The target was an acyl carrier protein from Terriglobus.

Target sequence: MTDIEQECIRRIAEAKGLPLHAVHLGTALDAIGVDSLDRVSLSFDLEEQYGIQIPESKLQSIQTVADVATAVQEAMPRTAGAGAKGPGPDGDASVGSA

Starting minibinder sequence: SSEEELERRRRRLERKAKFIQRLFEEFEEERRRGERGEEPERKREKLEELAEKVLEAARELAEEMGDEELEELIEIVEEMLRVLKQ

Predicted starting complex, target first:
């Protein structure tokens, strides 16, 4: 379980007054009473914590705790610019381009 | 950069403020229809908490940017809070 997944579980459990073990990645948000206001509040907290922006369309599509974590992970900066640090650290020598 | 980060934060807050305004209008409609009890009061409390989060973040950003648009956003959110606390 990733740090982001653990944090989402913690925040959701706290927001609903539930023990941590009552909230899992598969837990349906509706089943524990997470409404649209809770979703926005949760997104505010996560956006500030991780320095990200979660699109409103993503907020509307989330159904489970896992979906929340996925939305955060998808909003995180990607390492698509790995070339900015150097030419392919894993297979760099095998390609010969650098 | 810090300027790009500040601009992202501002746009984020503006979107959240507009979303809160929409929910606030829905809440006011429910209130005018005479809905009472624990459920409407919990919605009021949650909306108040959300508006306070936006207000706090907007004030912090306004200190960093000195932006008049953020001050206007702050006034809008403050007015919503005033109504919610009635």
């Amino acid at each position: 379980m990733t740090d982001i997944e653990q944090e989402c579980i913690r925040r959701i459990a706290e927001a609903k007054g539930l023990p941590l073990h009552a909230v899992h990645l598969g837990t349906a948000l509706d089943a524990i009473g997470v409404d649209s206001l809770d979703r926005v509040s949760l997104s505010f907290d996560l956006e500030e914590q991780y320095g990200i922006q979660i699109p409103e369309s993503k907020l509307q599509s989330i159904q489970t705790v896992a979906d929340v974590a996925t939305a955060v992970q998808e909003a995180m900066p990607r390492t698509a610019g790995a070339g900015a640090k150097g030419p392919g650290p894993d297979g760099d020598a095998s390609v010969g381009s650098a | 950069s810090s300027e790009e980060e500040l601009e992202r934060r501002r746009r984020r807050l503006e979107r959240k403020a507009k979303f809160i305004q929409r929910l606030f209008e829905e809440f006011e409609e429910e209130r005018r229809r005479g809905e009472r009890g624990e459920e409407p009061e919990r919605k009021r409390e949650k909306l108040e908490e959300l508006a306070e989060k936006v207000l706090e973040a907007a004030r912090e950003l306004a200190e960093e940017m000195g932006d008049e648009e953020l001050e206007e956003l702050i006034e809008i959110v403050e007015e919503m809070l005033r109504v919610l606390k009635q």

All structures and effects on binding described here came from computational prediction, and none was measured.

The first step made the binder substitutions R15L, L47A and L50T. All told, this variant was predicted to bind the target far more weakly than the starting design, which remained the running best. In the binder's second helix, L47 had rested against target L37, and L50 against target V40, S41 and F44, while R15 in the first helix had only grazed the target. The variant could not be placed reliably. Shrinking two leucines probably cost hydrophobic contact, although the three effects could not be separated.

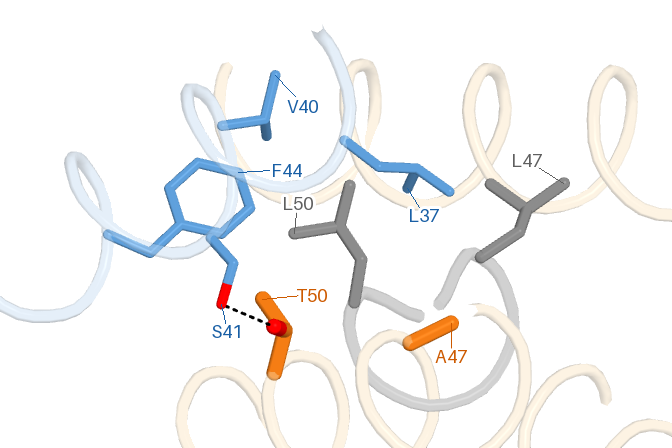
Binder L50T and L47A near target L37, V40, S41 and F44, with old side chains in gray, new ones in orange and target residues in blue. Throughout, dashed lines are the polar contacts of just the one model drawn; the discussion ignores those that don't recur across predictions.

Next came R15Y with K46R. Judged against the running best, the predicted hold on the target was neither firmer nor looser, and the pair was dropped. Binder Y15 leaned on target E56, while binder F19 lost that contact. Arginine at binder position 46 preserved the lysine's salt bridges to target D35 and D38 and its packing on target L37, as suited another long, positive side chain.

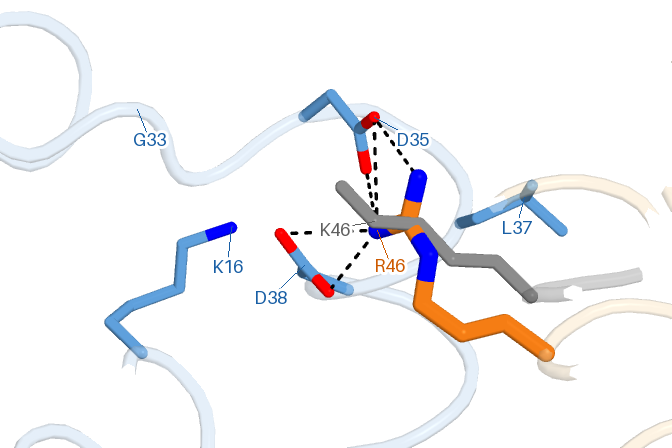
Binder K46R beside target K16, D35, L37 and D38.

For A57R, in the second helix, the computed binding outcome was a wash, and the running best stood. The alanine had made no lasting contact, whereas the arginine reached target E48 to form a salt bridge. Exposed ion pairs compete with water, which may explain why this one added no clear benefit.

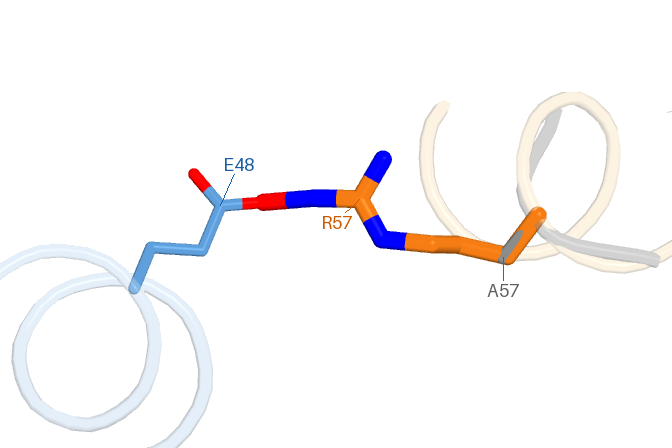
Binder A57R near target E48, with the old binder overlaid on the new pose.

The following step combined K16Q and K43D. Overall, the variant was predicted to bind far more strongly, and it became the running best. Binder K16 had lain against target F44, with a hydrogen bond to target S43 and a salt bridge to target E47. Glutamine kept the F44 contact, lost the S43 bond and hydrogen-bonded to E47, while binder F19 also came to rest on F44. Binder D43 packed against target L37, which the lysine had scarcely reached, but brought a negative charge near target D35. A neutral side chain may have been easier to bury beside F44, though neither substitution was tested alone.

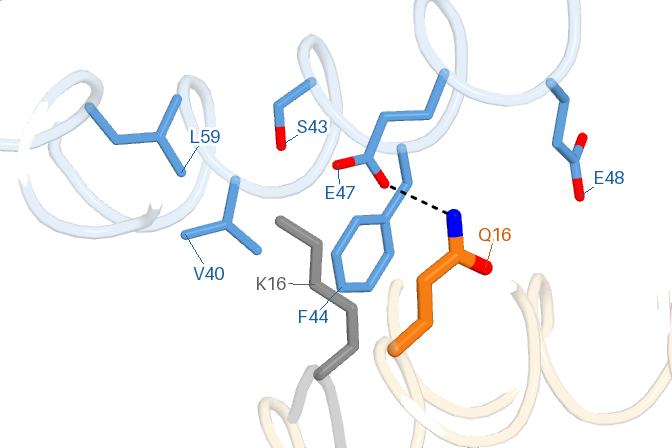
Binder K16Q among target V40, S43, F44, E47 and E48.

With K46H, the modelled hold was looser than that of the running best, so the lysine stayed. Histidine still touched target L37 and hydrogen-bonded to target D38, but the salt bridges to target D35 and D38 were gone. Shorter and mostly uncharged, it seemed a poor partner for two aspartates.

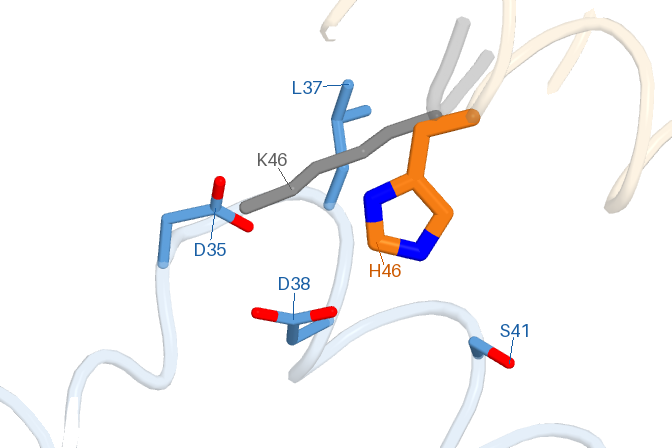
Binder K46H beside target D35, L37, D38 and S41.

The predicted outcome for R15F with R42Q was a large loss, and both were discarded. In the running best, binder R15 had hydrogen-bonded to target Q53, whereas phenylalanine lay against target E56 instead. Binder position 42 had no stable contact either way. The pose shifted, and despite new contacts from binder R12 and F19, both F19 and binder I20 came away from target F44. Losing that hydrophobic packing was a plausible cause.

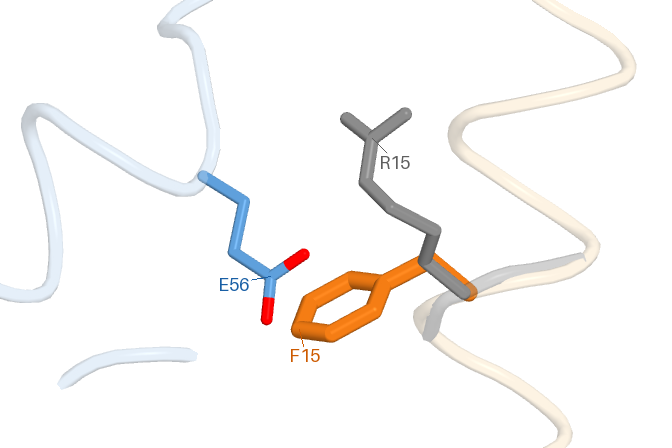
Binder R15F near target E56, with the old binder overlaid on the new pose.

Another step brought together L13R, I20V and K46A. Taken as a whole, the variant was expected to bind far more weakly, and it was set aside without a dependable pose. Alanine could not replace binder K46's salt bridges, and valine offered less reach than binder I20 toward target F44. Binder L13 had not engaged the target, but a charge there might have disturbed the binder's own packing.

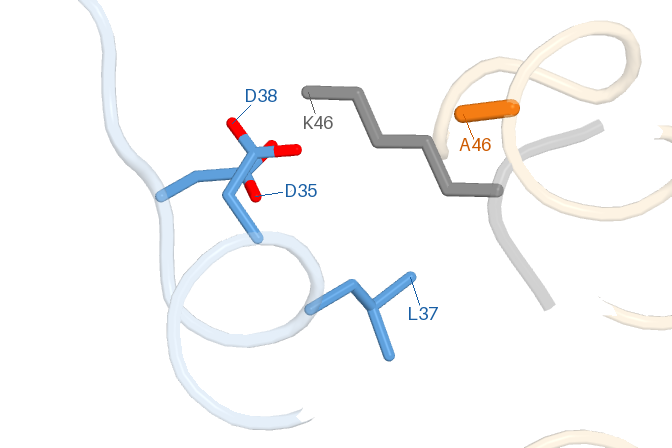
Binder K46A near target D35, L37 and D38, with the variant overlaid on the earlier pose.

F19I left the predicted hold about as firm as in the running best and was not retained. The binder's phenylalanine had spanned target V40, F44, E56 and L59, while isoleucine touched only F44. That contact appeared to be the one that mattered most at this first-helix position.

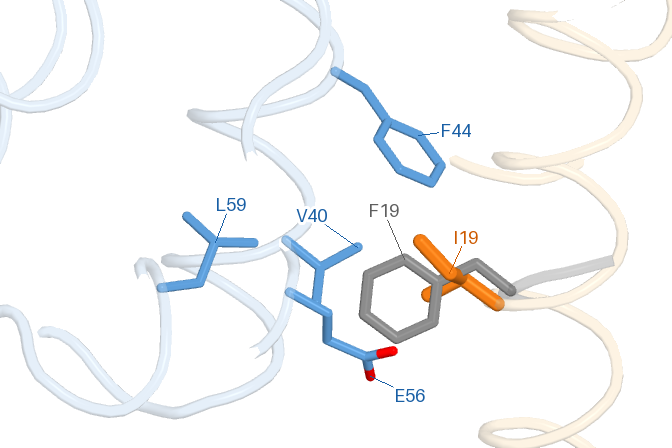
Binder F19I facing target V40, F44, E56 and L59.

For L13H, Q16R and K53Y together, the computed result was a large loss, leaving the running best in place. No trustworthy pose emerged. The substitutions removed binder K53's salt bridge to target D45, returned a positive charge to binder position 16 beside target F44, and replaced a leucine outside the interface with a polar residue. Any of these could have contributed.

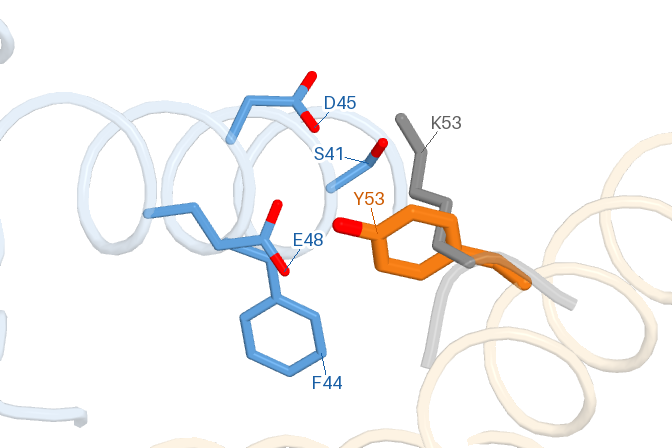
Binder K53Y near target S41, F44, D45 and E48, with the variant overlaid on the earlier pose.

A57R was then tried in the design carrying Q16 and D43. This time the variant was predicted to bind more strongly, and it became the running best. Where alanine had only brushed target E48, arginine packed against it and formed a salt bridge with target D45. Binder R12 also gained a salt bridge to E48, and binder K53 a hydrogen bond to target S41. The value of this arginine seemed to depend on the surrounding interface, which here supported a wider polar network.

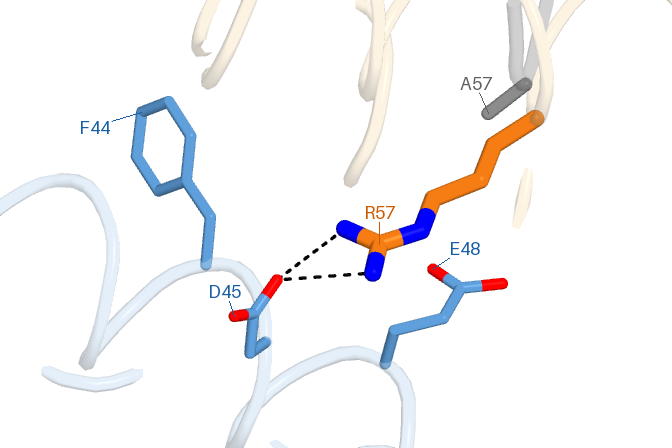
Binder A57R beside target F44, D45 and E48.

The next step joined F19I, I20L and L50I. Against the running best, the modelled hold was firmer, and all three were carried forward. Binder I19 kept target F44 and E56 but gave up target V40 and L59. Binder L20 lost the isoleucine's contact with F44, and binder I50 kept target S41 and F44 but left V40. Elsewhere, binder L47 settled against target L37, and binder K53 lost its bond to S41. These mostly reduced contacts did not readily explain the gain, though the reshaped side chains may have fitted better together.

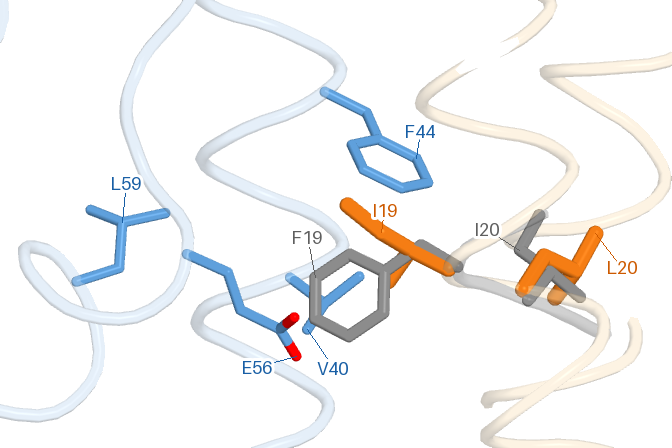
Binder F19I and I20L near target V40, F44, E56 and L59.

The predicted outcome for A62N with E72R was a wash, and neither was kept. These binder positions, in the second and third helices, made no lasting contact with the target before or after.

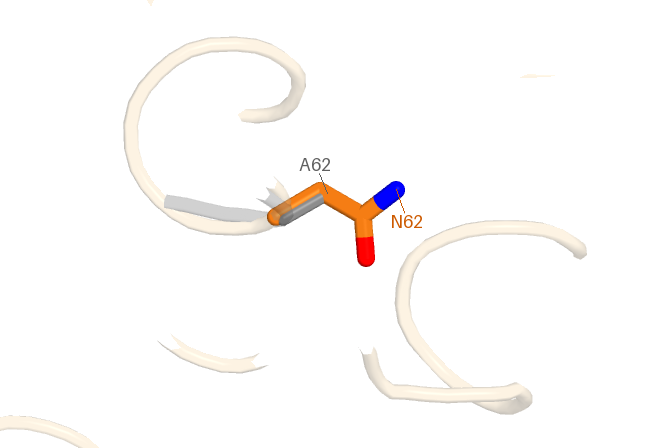
Binder A62N, with no target residue close enough to draw.

R15H, R22F and R57Q followed. On balance, the variant was predicted to bind more weakly and was dropped. The three binder arginines had formed salt bridges with target E47, E56 and D45, respectively, and all were lost. Binder H15 hydrogen-bonded to target Q53 and binder Q57 still touched target E48, but binder F22 found no steady partner. Removing so much positive charge opposite an acidic surface probably accounted for the decline.

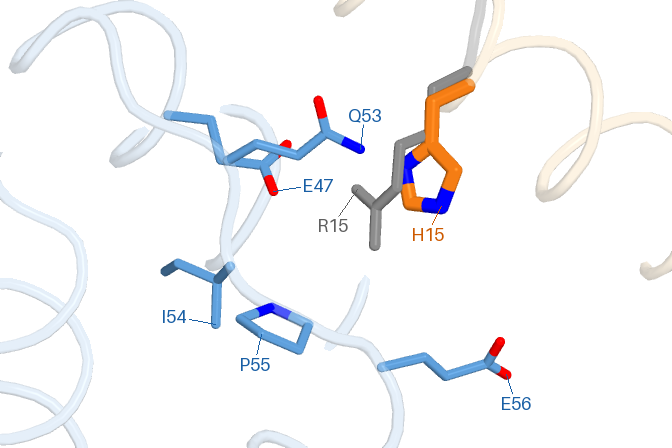
Binder R15H near target E47, Q53, I54 and E56.

With E75R and L81I, the computed hold was neither firmer nor looser, so the running best was unchanged. Both lay in the binder's third helix, and neither the old nor the new side chains engaged the target.

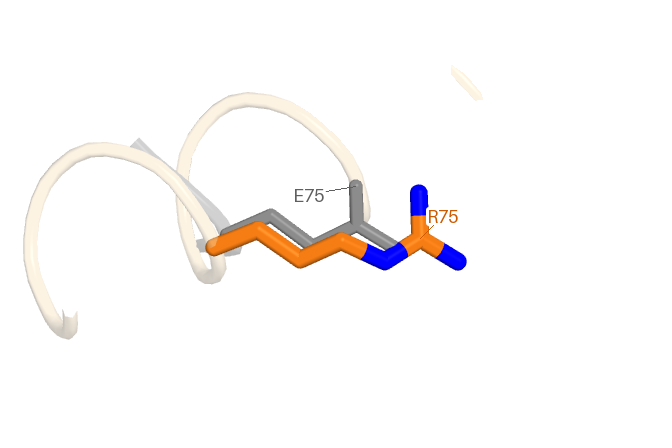
Binder E75R, with no target residue close enough to draw.

For K46F, the predicted result was a loss relative to the running best, and lysine again stayed. The binder adopted a different pose, with the phenylalanine against target V40, E56 and Q60, having left target D35, L37 and D38. This suggested that the lysine's salt bridges helped to set the binder's orientation.

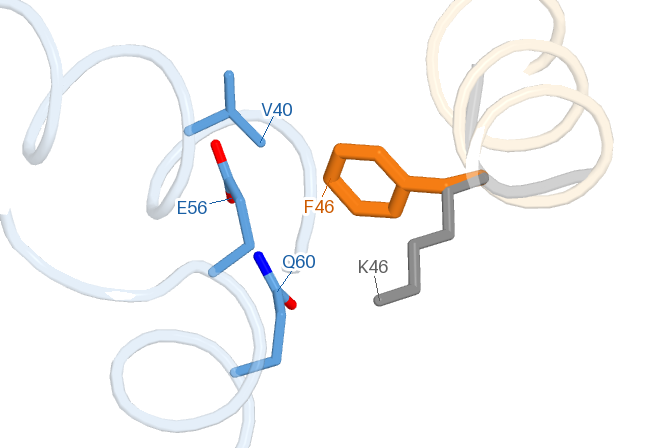
Binder K46F near target V40, E56 and Q60, with the old binder overlaid on the new pose.

A further step paired R15V with L47R. All told, the variant was expected to bind far more weakly and was not adopted. Its position on the target was uncertain. Valine could not reproduce binder R15's salt bridge to target E47, and arginine put a charge where binder L47 had met the nonpolar target L37. Either mismatch could have been responsible.

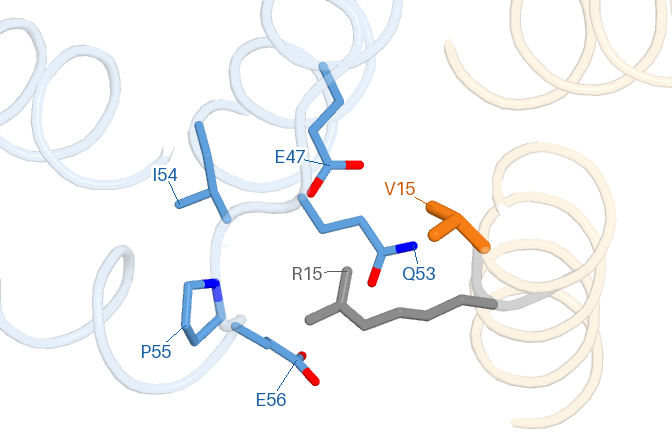
Binder R15V near target E47, Q53, I54 and E56, with the variant overlaid on the earlier pose.

The reversion I19F gave a predicted hold much like that of the running best, so isoleucine remained. Phenylalanine regained target V40 and L59 alongside target F44 and E56, but again the broader contact brought no clear advantage.

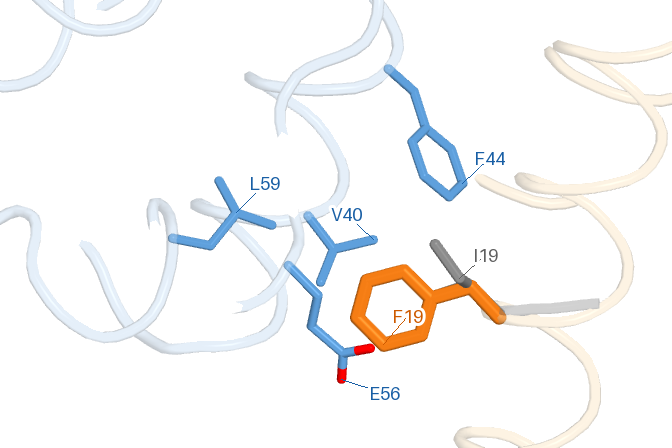
Binder I19F facing target V40, F44, E56 and L59.

The best design overall carried K16Q, F19I, I20L, K43D, L50I and A57R. It had a confidently modelled interface and was predicted to bind far more strongly than the starting design.

Final sequence: SSEEELERRRRRLERQAKILQRLFEEFEEERRRGERGEEPERDREKLEEIAEKVLERARELAEEMGDEELEELIEIVEEMLRVLKQ

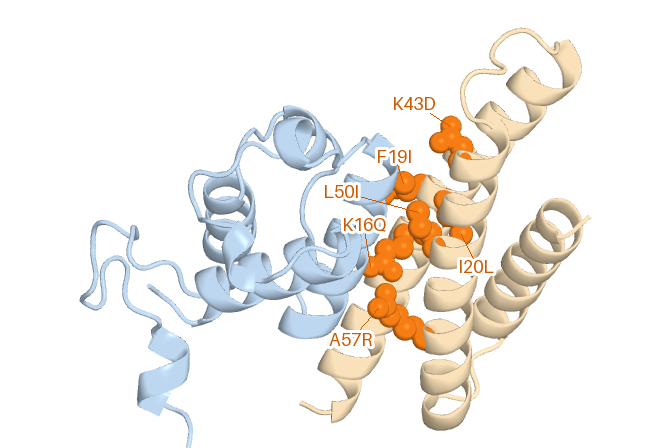
The final complex, with the target in pale blue, the binder in pale orange and side chains that differ from the start as orange spheres.

For this target, the predictions favored a hydrophobic center bordered by positive charges. Target F44 was covered by binder I19, I50 and V54 together with the neutral Q16, while binder L23 and L47 met target V40 and L37. Either isoleucine or phenylalanine served at binder position 19. Around this center, binder position 46 called for lysine or arginine opposite target D35 and D38. Binder K53 and R57 paired with target D45, and binder R12, R15 and R22 with target E48, E47 and E56, respectively.

The predictions argued most directly against histidine or phenylalanine at binder position 46. Shrinking the hydrophobic residues at binder positions 47 and 50, placing a charge at 47 or removing several interface arginines also looked unfavorable, although each was tested only in combination. Substitutions in the binder's third helix, away from the target, offered no predicted benefit.